The starting design was a 115-residue nanobody modelled against a DUF1543 domain-containing protein from an unclassified Rickettsia.

Target sequence: MKFFENQNNNKPKLFIFYLGGKIEKCNIEIHDVIFVVGQTDIEIANKIKEKWIGSIKSLHIDSWFMIENVDGFEIEVNQDKIKSTSNNLFLLI

Starting nanobody: QVQLQESGGGLVQAGGSLRLSCAASGSVENFQLMTWYRQAPGKQREWVATMSSRGTAGYASSVEGRFTLSRDNAKNTVYLQMNSLKPEDTAVYYCNLLYYLEAYWGQGTQVTVSS

Structures and binding outcomes alike were computed, and none was tested by experiment. Numbering is sequential along each chain rather than following an antibody scheme.

The nanobody's CDR2 lay along a target strand, where S52, S53, R54 and T56 hydrogen-bonded to the backbone between I61 and W64. R54 also formed a salt bridge with target D62, while framework W47 and CDR2 T50 rested against target W64. From CDR1, N30 and Q32 bonded to the backbone of target L59, and L33 touched target I61. CDR3 faced the target's helices: L98 met A45, Y100 met K57, E102 paired with K49, and L101 sat among I48, K49, I56 and L59.

## Candidate 1: position 100

With Y100→E in CDR3, predicted affinity rose. The tyrosine had packed against target K57, whereas the glutamate only grazed I56 and K57, and S53 and R54 each lost a hydrogen bond to target I61. These contacts did not explain the gain, although a negative charge may suit the nearby lysine. The substitution was kept.

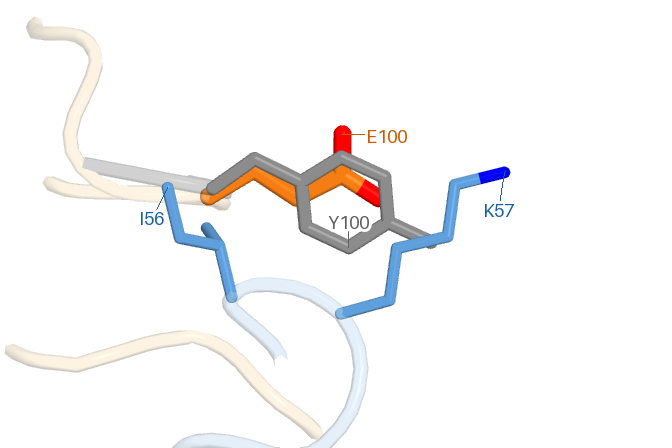
Y100→E beside target I56 and K57, with the old side chain in gray, the new one in orange and target residues in blue. Here and below, any dashes link polar atoms that lie close in one sampled model; a bond that most other predictions lack is treated as absent in the text.

## Candidate 2: position 32

Q32→L in CDR1 was predicted to diminish binding. Leucine still touched target L59 and I61 and added H60, but it could not reproduce glutamine's hydrogen bond to the L59 backbone. That bond was probably worth more than the extra packing.

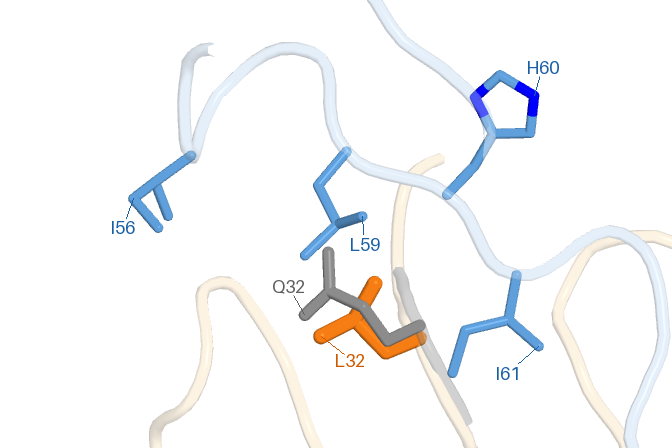
Q32→L with target I56, L59, H60 and I61.

## Candidate 3: position 56

T56→Q in CDR2 left predicted affinity about the same. Glutamine kept contact with target S63 and a hydrogen bond to W64, but gave up threonine's bond to the D62 backbone. Nanobody S52 switched its bond from I61 to D62, and S53 gained one to I61, so the losses may have been offset. Threonine stayed.

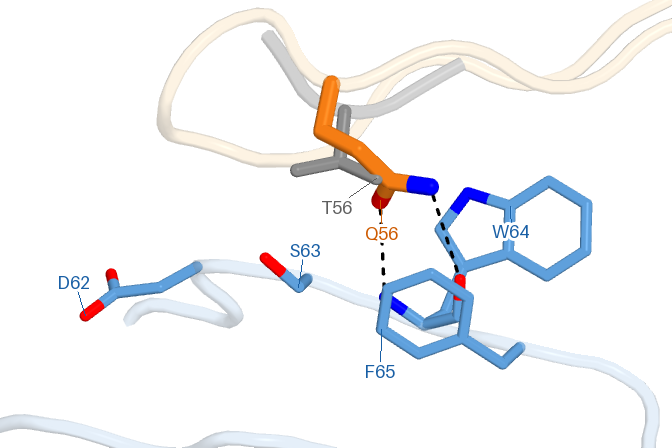
T56→Q along target D62, S63, W64 and F65.

## Candidate 4: position 101

Predicted affinity was lower with L101→V in CDR3. The shorter valine touched target A45, K49 and I56 but no longer reached I48 or L59. Leucine's length apparently let it fill this largely hydrophobic patch more completely.

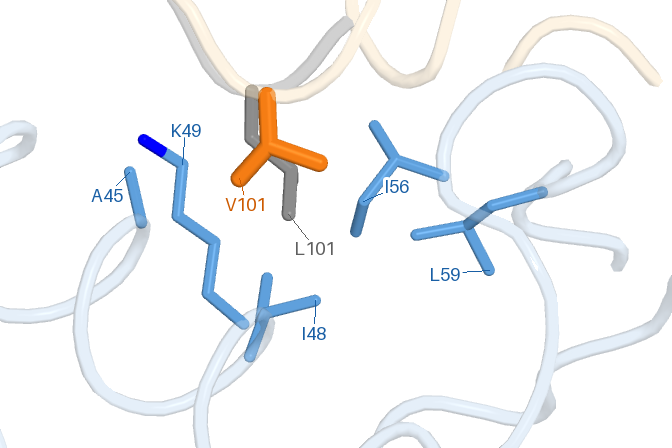
L101→V among target A45, I48, K49, I56 and L59.

## Candidate 5: position 52

S52→T in CDR2 lowered predicted affinity. Threonine still lay against target I61, but serine's hydrogen bond to that residue's backbone disappeared, as did the bond from nanobody T56 to W64. The added methyl group may have disturbed the close fit along the strand, and new contacts between framework Y37 and target D41 did not compensate.

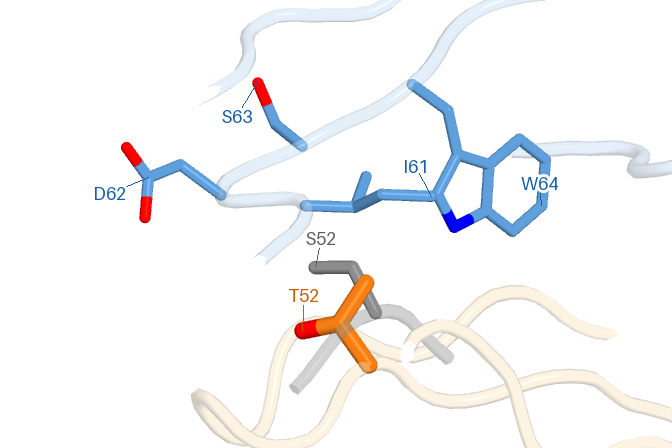
S52→T next to target I61, D62, S63 and W64.

## Candidate 6: positions 98 and 102

Predicted affinity fell sharply with L98→G + E102→W in CDR3. No reliable binding arrangement emerged, so the new contacts were unknown. The pair removed both the leucine resting on target A45 and the glutamate paired with target K49, and either loss could have mattered.

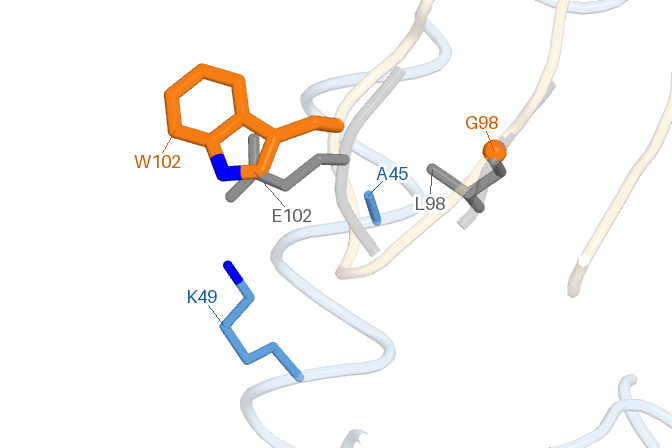
L98→G + E102→W laid onto the earlier design's pose, with target A45 and K49.

## Candidate 7: positions 32, 52, 54 and 100

Q32→V + S52→V + R54→L + E100→W was predicted to diminish binding greatly, and the nanobody could not be placed with confidence. Hydrophobic side chains replaced those that had hydrogen-bonded to target L59, I61 and H60, as well as the glutamate near K57. Stripping out so much polar chemistry was a plausible cause, but no single substitution could be blamed.

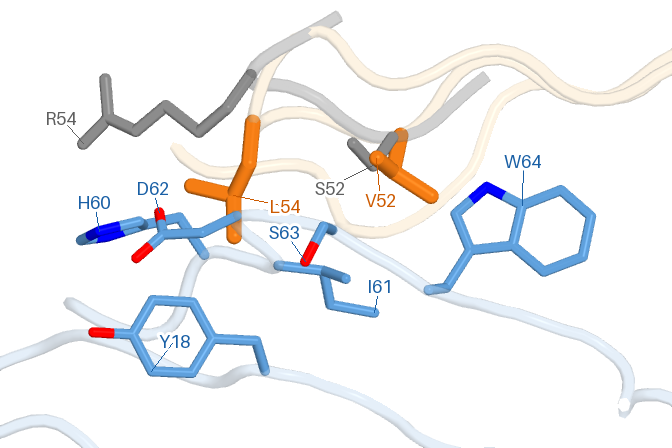
R54→L and S52→V laid onto the earlier design's pose, with target Y18 and H60 through W64.

## Candidate 8: positions 34 and 103

M34→L + A103→S was predicted to boost binding. In CDR3, alanine had scarcely reached target D41, whereas serine's hydroxyl hydrogen-bonded to it. Neither residue at CDR1 position 34 made lasting contact with the target. The new bond was the visible explanation, though an indirect effect of L34 remained possible. Both substitutions entered the best design so far.

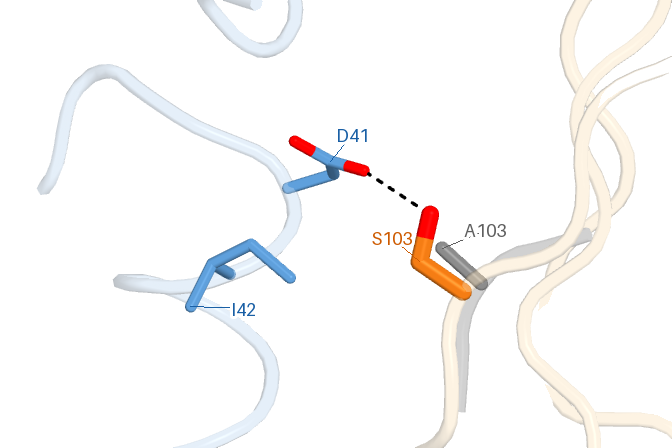
A103→S beside target D41 and I42.

## Candidate 9: positions 32 and 33

With Q32→L + L33→N in CDR1, predicted affinity was far lower, and the model found no dependable pose. Q32→L had already been unfavorable alone. Here the leucine lying against target F17 and I61 also became a polar asparagine, probably a poor partner for those nonpolar side chains.

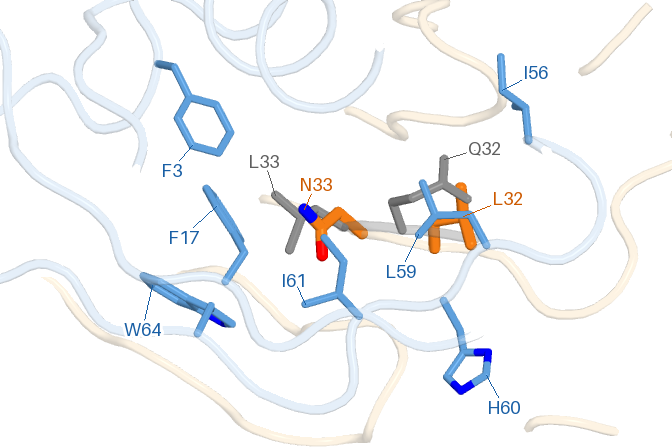
Q32→L + L33→N laid onto the earlier design's pose, with target residues including F17, L59 and I61.

## Candidate 10: position 103

S103→Y in CDR3 reduced predicted affinity. Tyrosine bonded to the backbone of target D41 and spread over D41, I42 and A45. However, nanobody L98 lost its contact with A45, and N30 and S52 lost bonds to the backbone of target K57 and I61. The large ring may have gained local contact at the expense of the wider fit.

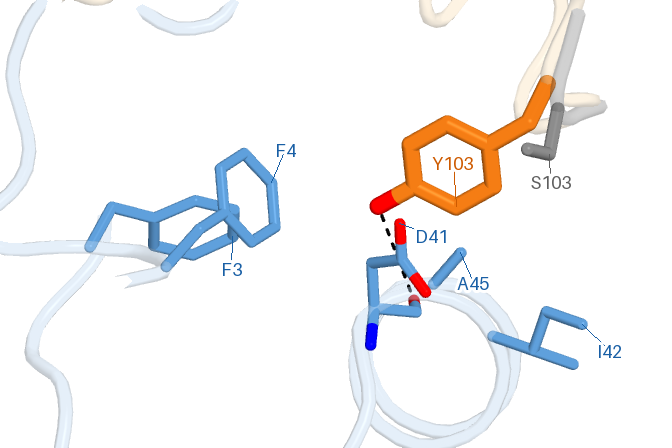
S103→Y with target F3, F4, D41, I42 and A45.

## Candidate 11: positions 56 and 101

T56→L + L101→I brought a large fall in predicted affinity. In CDR2, leucine still touched target S63 and W64 but made neither of threonine's hydrogen bonds. In CDR3, isoleucine lost target I48 and I56, suggesting that branching close to the backbone fitted poorly there. Nanobody S52 and S103 lost their bonds too, and the damage could not be assigned to one site.

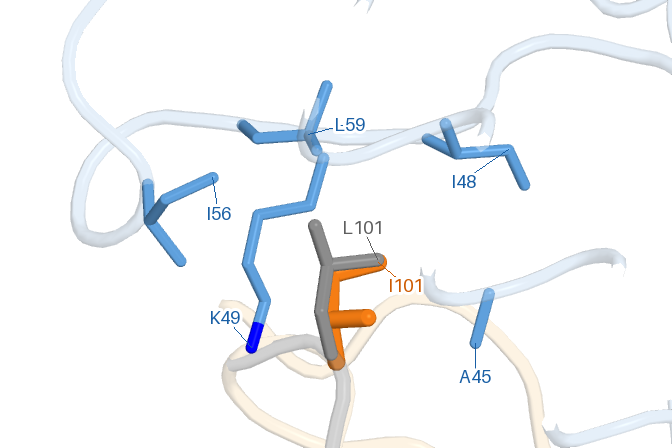
L101→I among target A45, I48, K49, I56 and L59.

## Candidate 12: positions 53, 56, 98 and 103

Predicted affinity was higher with S53→G + T56→S + L98→I + S103→L. In CDR2, glycine replaced a serine that had hardly touched the target, and S56 kept the backbone bond to target W64 while losing the bond to D62. In CDR3, I98 preserved contact with target A45, and L103 exchanged serine's hydrogen bond for packing against D41 and I42.

The pose shifted, bringing framework Y37 into a hydrogen bond with target D41 and framework W47 against target W64. This broader contact may have produced the gain, but the credit belonged to the set. All four substitutions were carried forward.

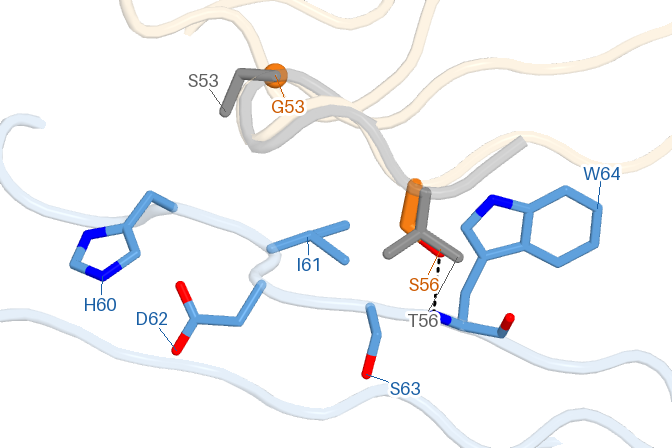
S53→G and T56→S along target H60 through W64.

## Candidate 13: positions 52, 99, 100 and 103

S52→N + Y99→F + E100→Q + L103→S was predicted to diminish binding. N52 retained the bond to target I61 but packed against W64 instead. Position 99 still made no consistent contact, and Q100 remained at the fringe, now uncharged. S103 bonded to target D41 but gave up leucine's contact with I42. As the pose moved, nanobody Y37 left D41 and L33 left F17, losses that may have contributed.

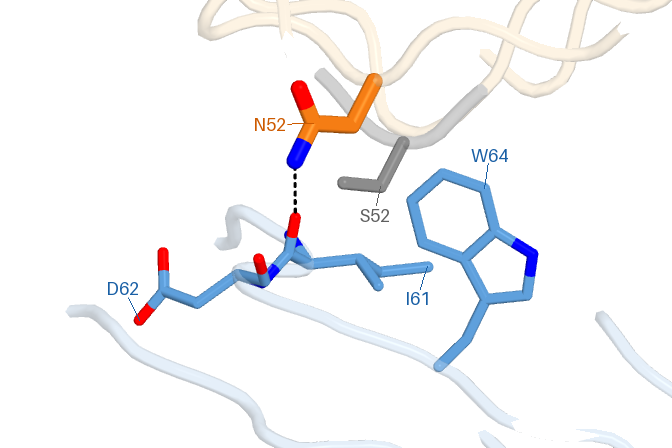
S52→N near target I61, D62 and W64.

## Candidate 14: positions 56, 58, 96 and 103

Predicted affinity dropped with S56→T + G58→A + N96→D + L103→D. In CDR2, threonine restored the bond to target D62, and alanine added contact with W64. In CDR3, however, D96 put a negative charge close to target D41, while D103 kept only leucine's contact with I42. The pose shifted and framework packing by Y37 and W47 was lost. Charge repulsion was a likely factor, though it was not tested alone.

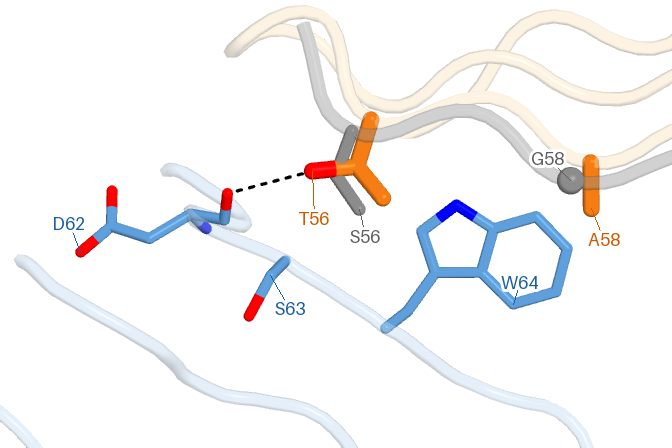
S56→T and G58→A beside target D62, S63 and W64.

## Candidate 15: position 52

S52→R in CDR2 made predicted affinity much lower. Arginine abandoned target I61, bonded to the D62 backbone and lay against D62 and W64. The nanobody moved, losing N30's bond to target K57, L33's packing on F17 and Y37's on D41. As with threonine, a side chain larger than serine seemed hard to accommodate.

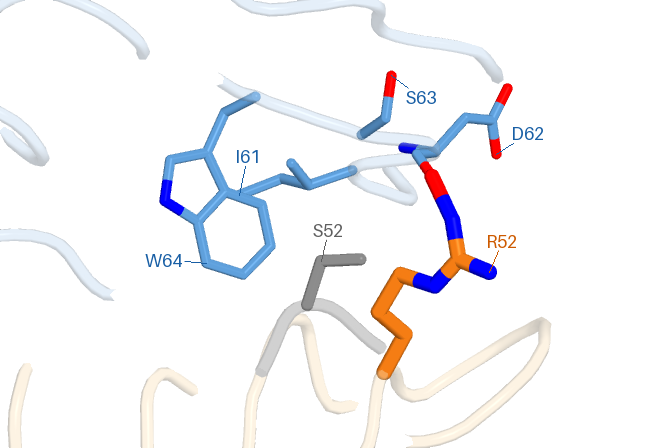
S52→R with target I61, D62, S63 and W64.

## Candidate 16: positions 101 and 103

L101→I + L103→F in CDR3 was predicted to diminish binding substantially. Both residues kept their predecessors' partners and added target A45, yet the pose shifted, nanobody I98 lost A45, and L33 lost target F17. The local contacts alone did not explain so large a fall. Crowding around A45 was possible, since tyrosine at 103 had also displaced residue 98 from it.

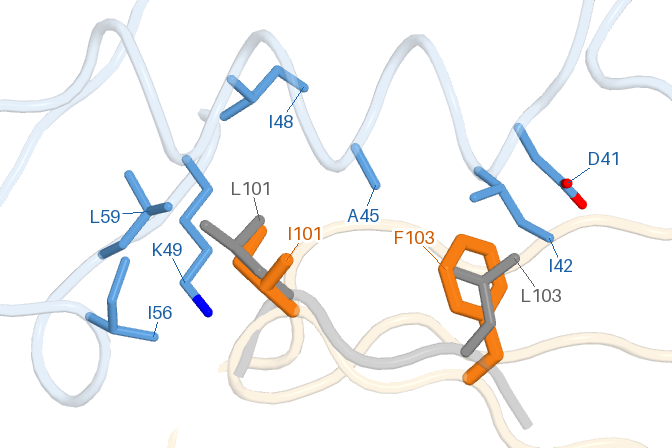
L101→I + L103→F with target D41, I42, A45, I48, K49, I56 and L59.

## The resulting design

Candidate 12 was the best overall, with a confidently modelled interface and far higher predicted affinity than the start. It carried M34→L + S53→G + T56→S + L98→I + Y100→E + A103→L.

Final nanobody: QVQLQESGGGLVQAGGSLRLSCAASGSVENFQLLTWYRQAPGKQREWVATMSGRGSAGYASSVEGRFTLSRDNAKNTVYLQMNSLKPEDTAVYYCNLIYELELYWGQGTQVTVSS

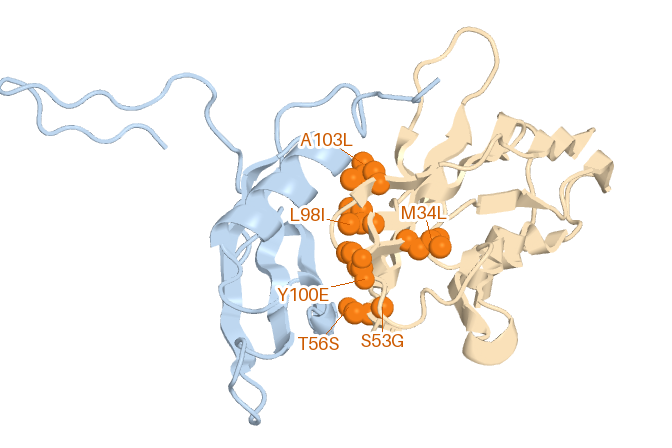
The final complex, with the target in pale blue, the nanobody in pale orange and side chains that differ from the start as orange spheres.

Along the target's L59–W64 stretch, the predictions favored polar side chains able to bond to the backbone: glutamine at nanobody position 32, a small serine at 52, and serine or threonine at 56, where glutamine was also tolerated. R54 supplied a charged partner for target D62. Around these bonds, L33 covered target F17 and I61, and W47 and T50 covered W64.

On the helical side, the predictions favored medium-sized aliphatic residues: leucine at 101 for target I48, K49, I56 and L59, isoleucine or leucine at 98 for A45, and leucine at 103 for D41 and I42, with Y37 bonding to D41. Glutamate was preferred to tyrosine at 100, near target K57.

The changes to avoid, some seen only in combination, were hydrophobic replacements for the hydrogen-bonding residues, anything larger than serine at 52, a polar residue at 33, valine or isoleucine at 101, aromatic rings at 103, and negative charge beside target D41.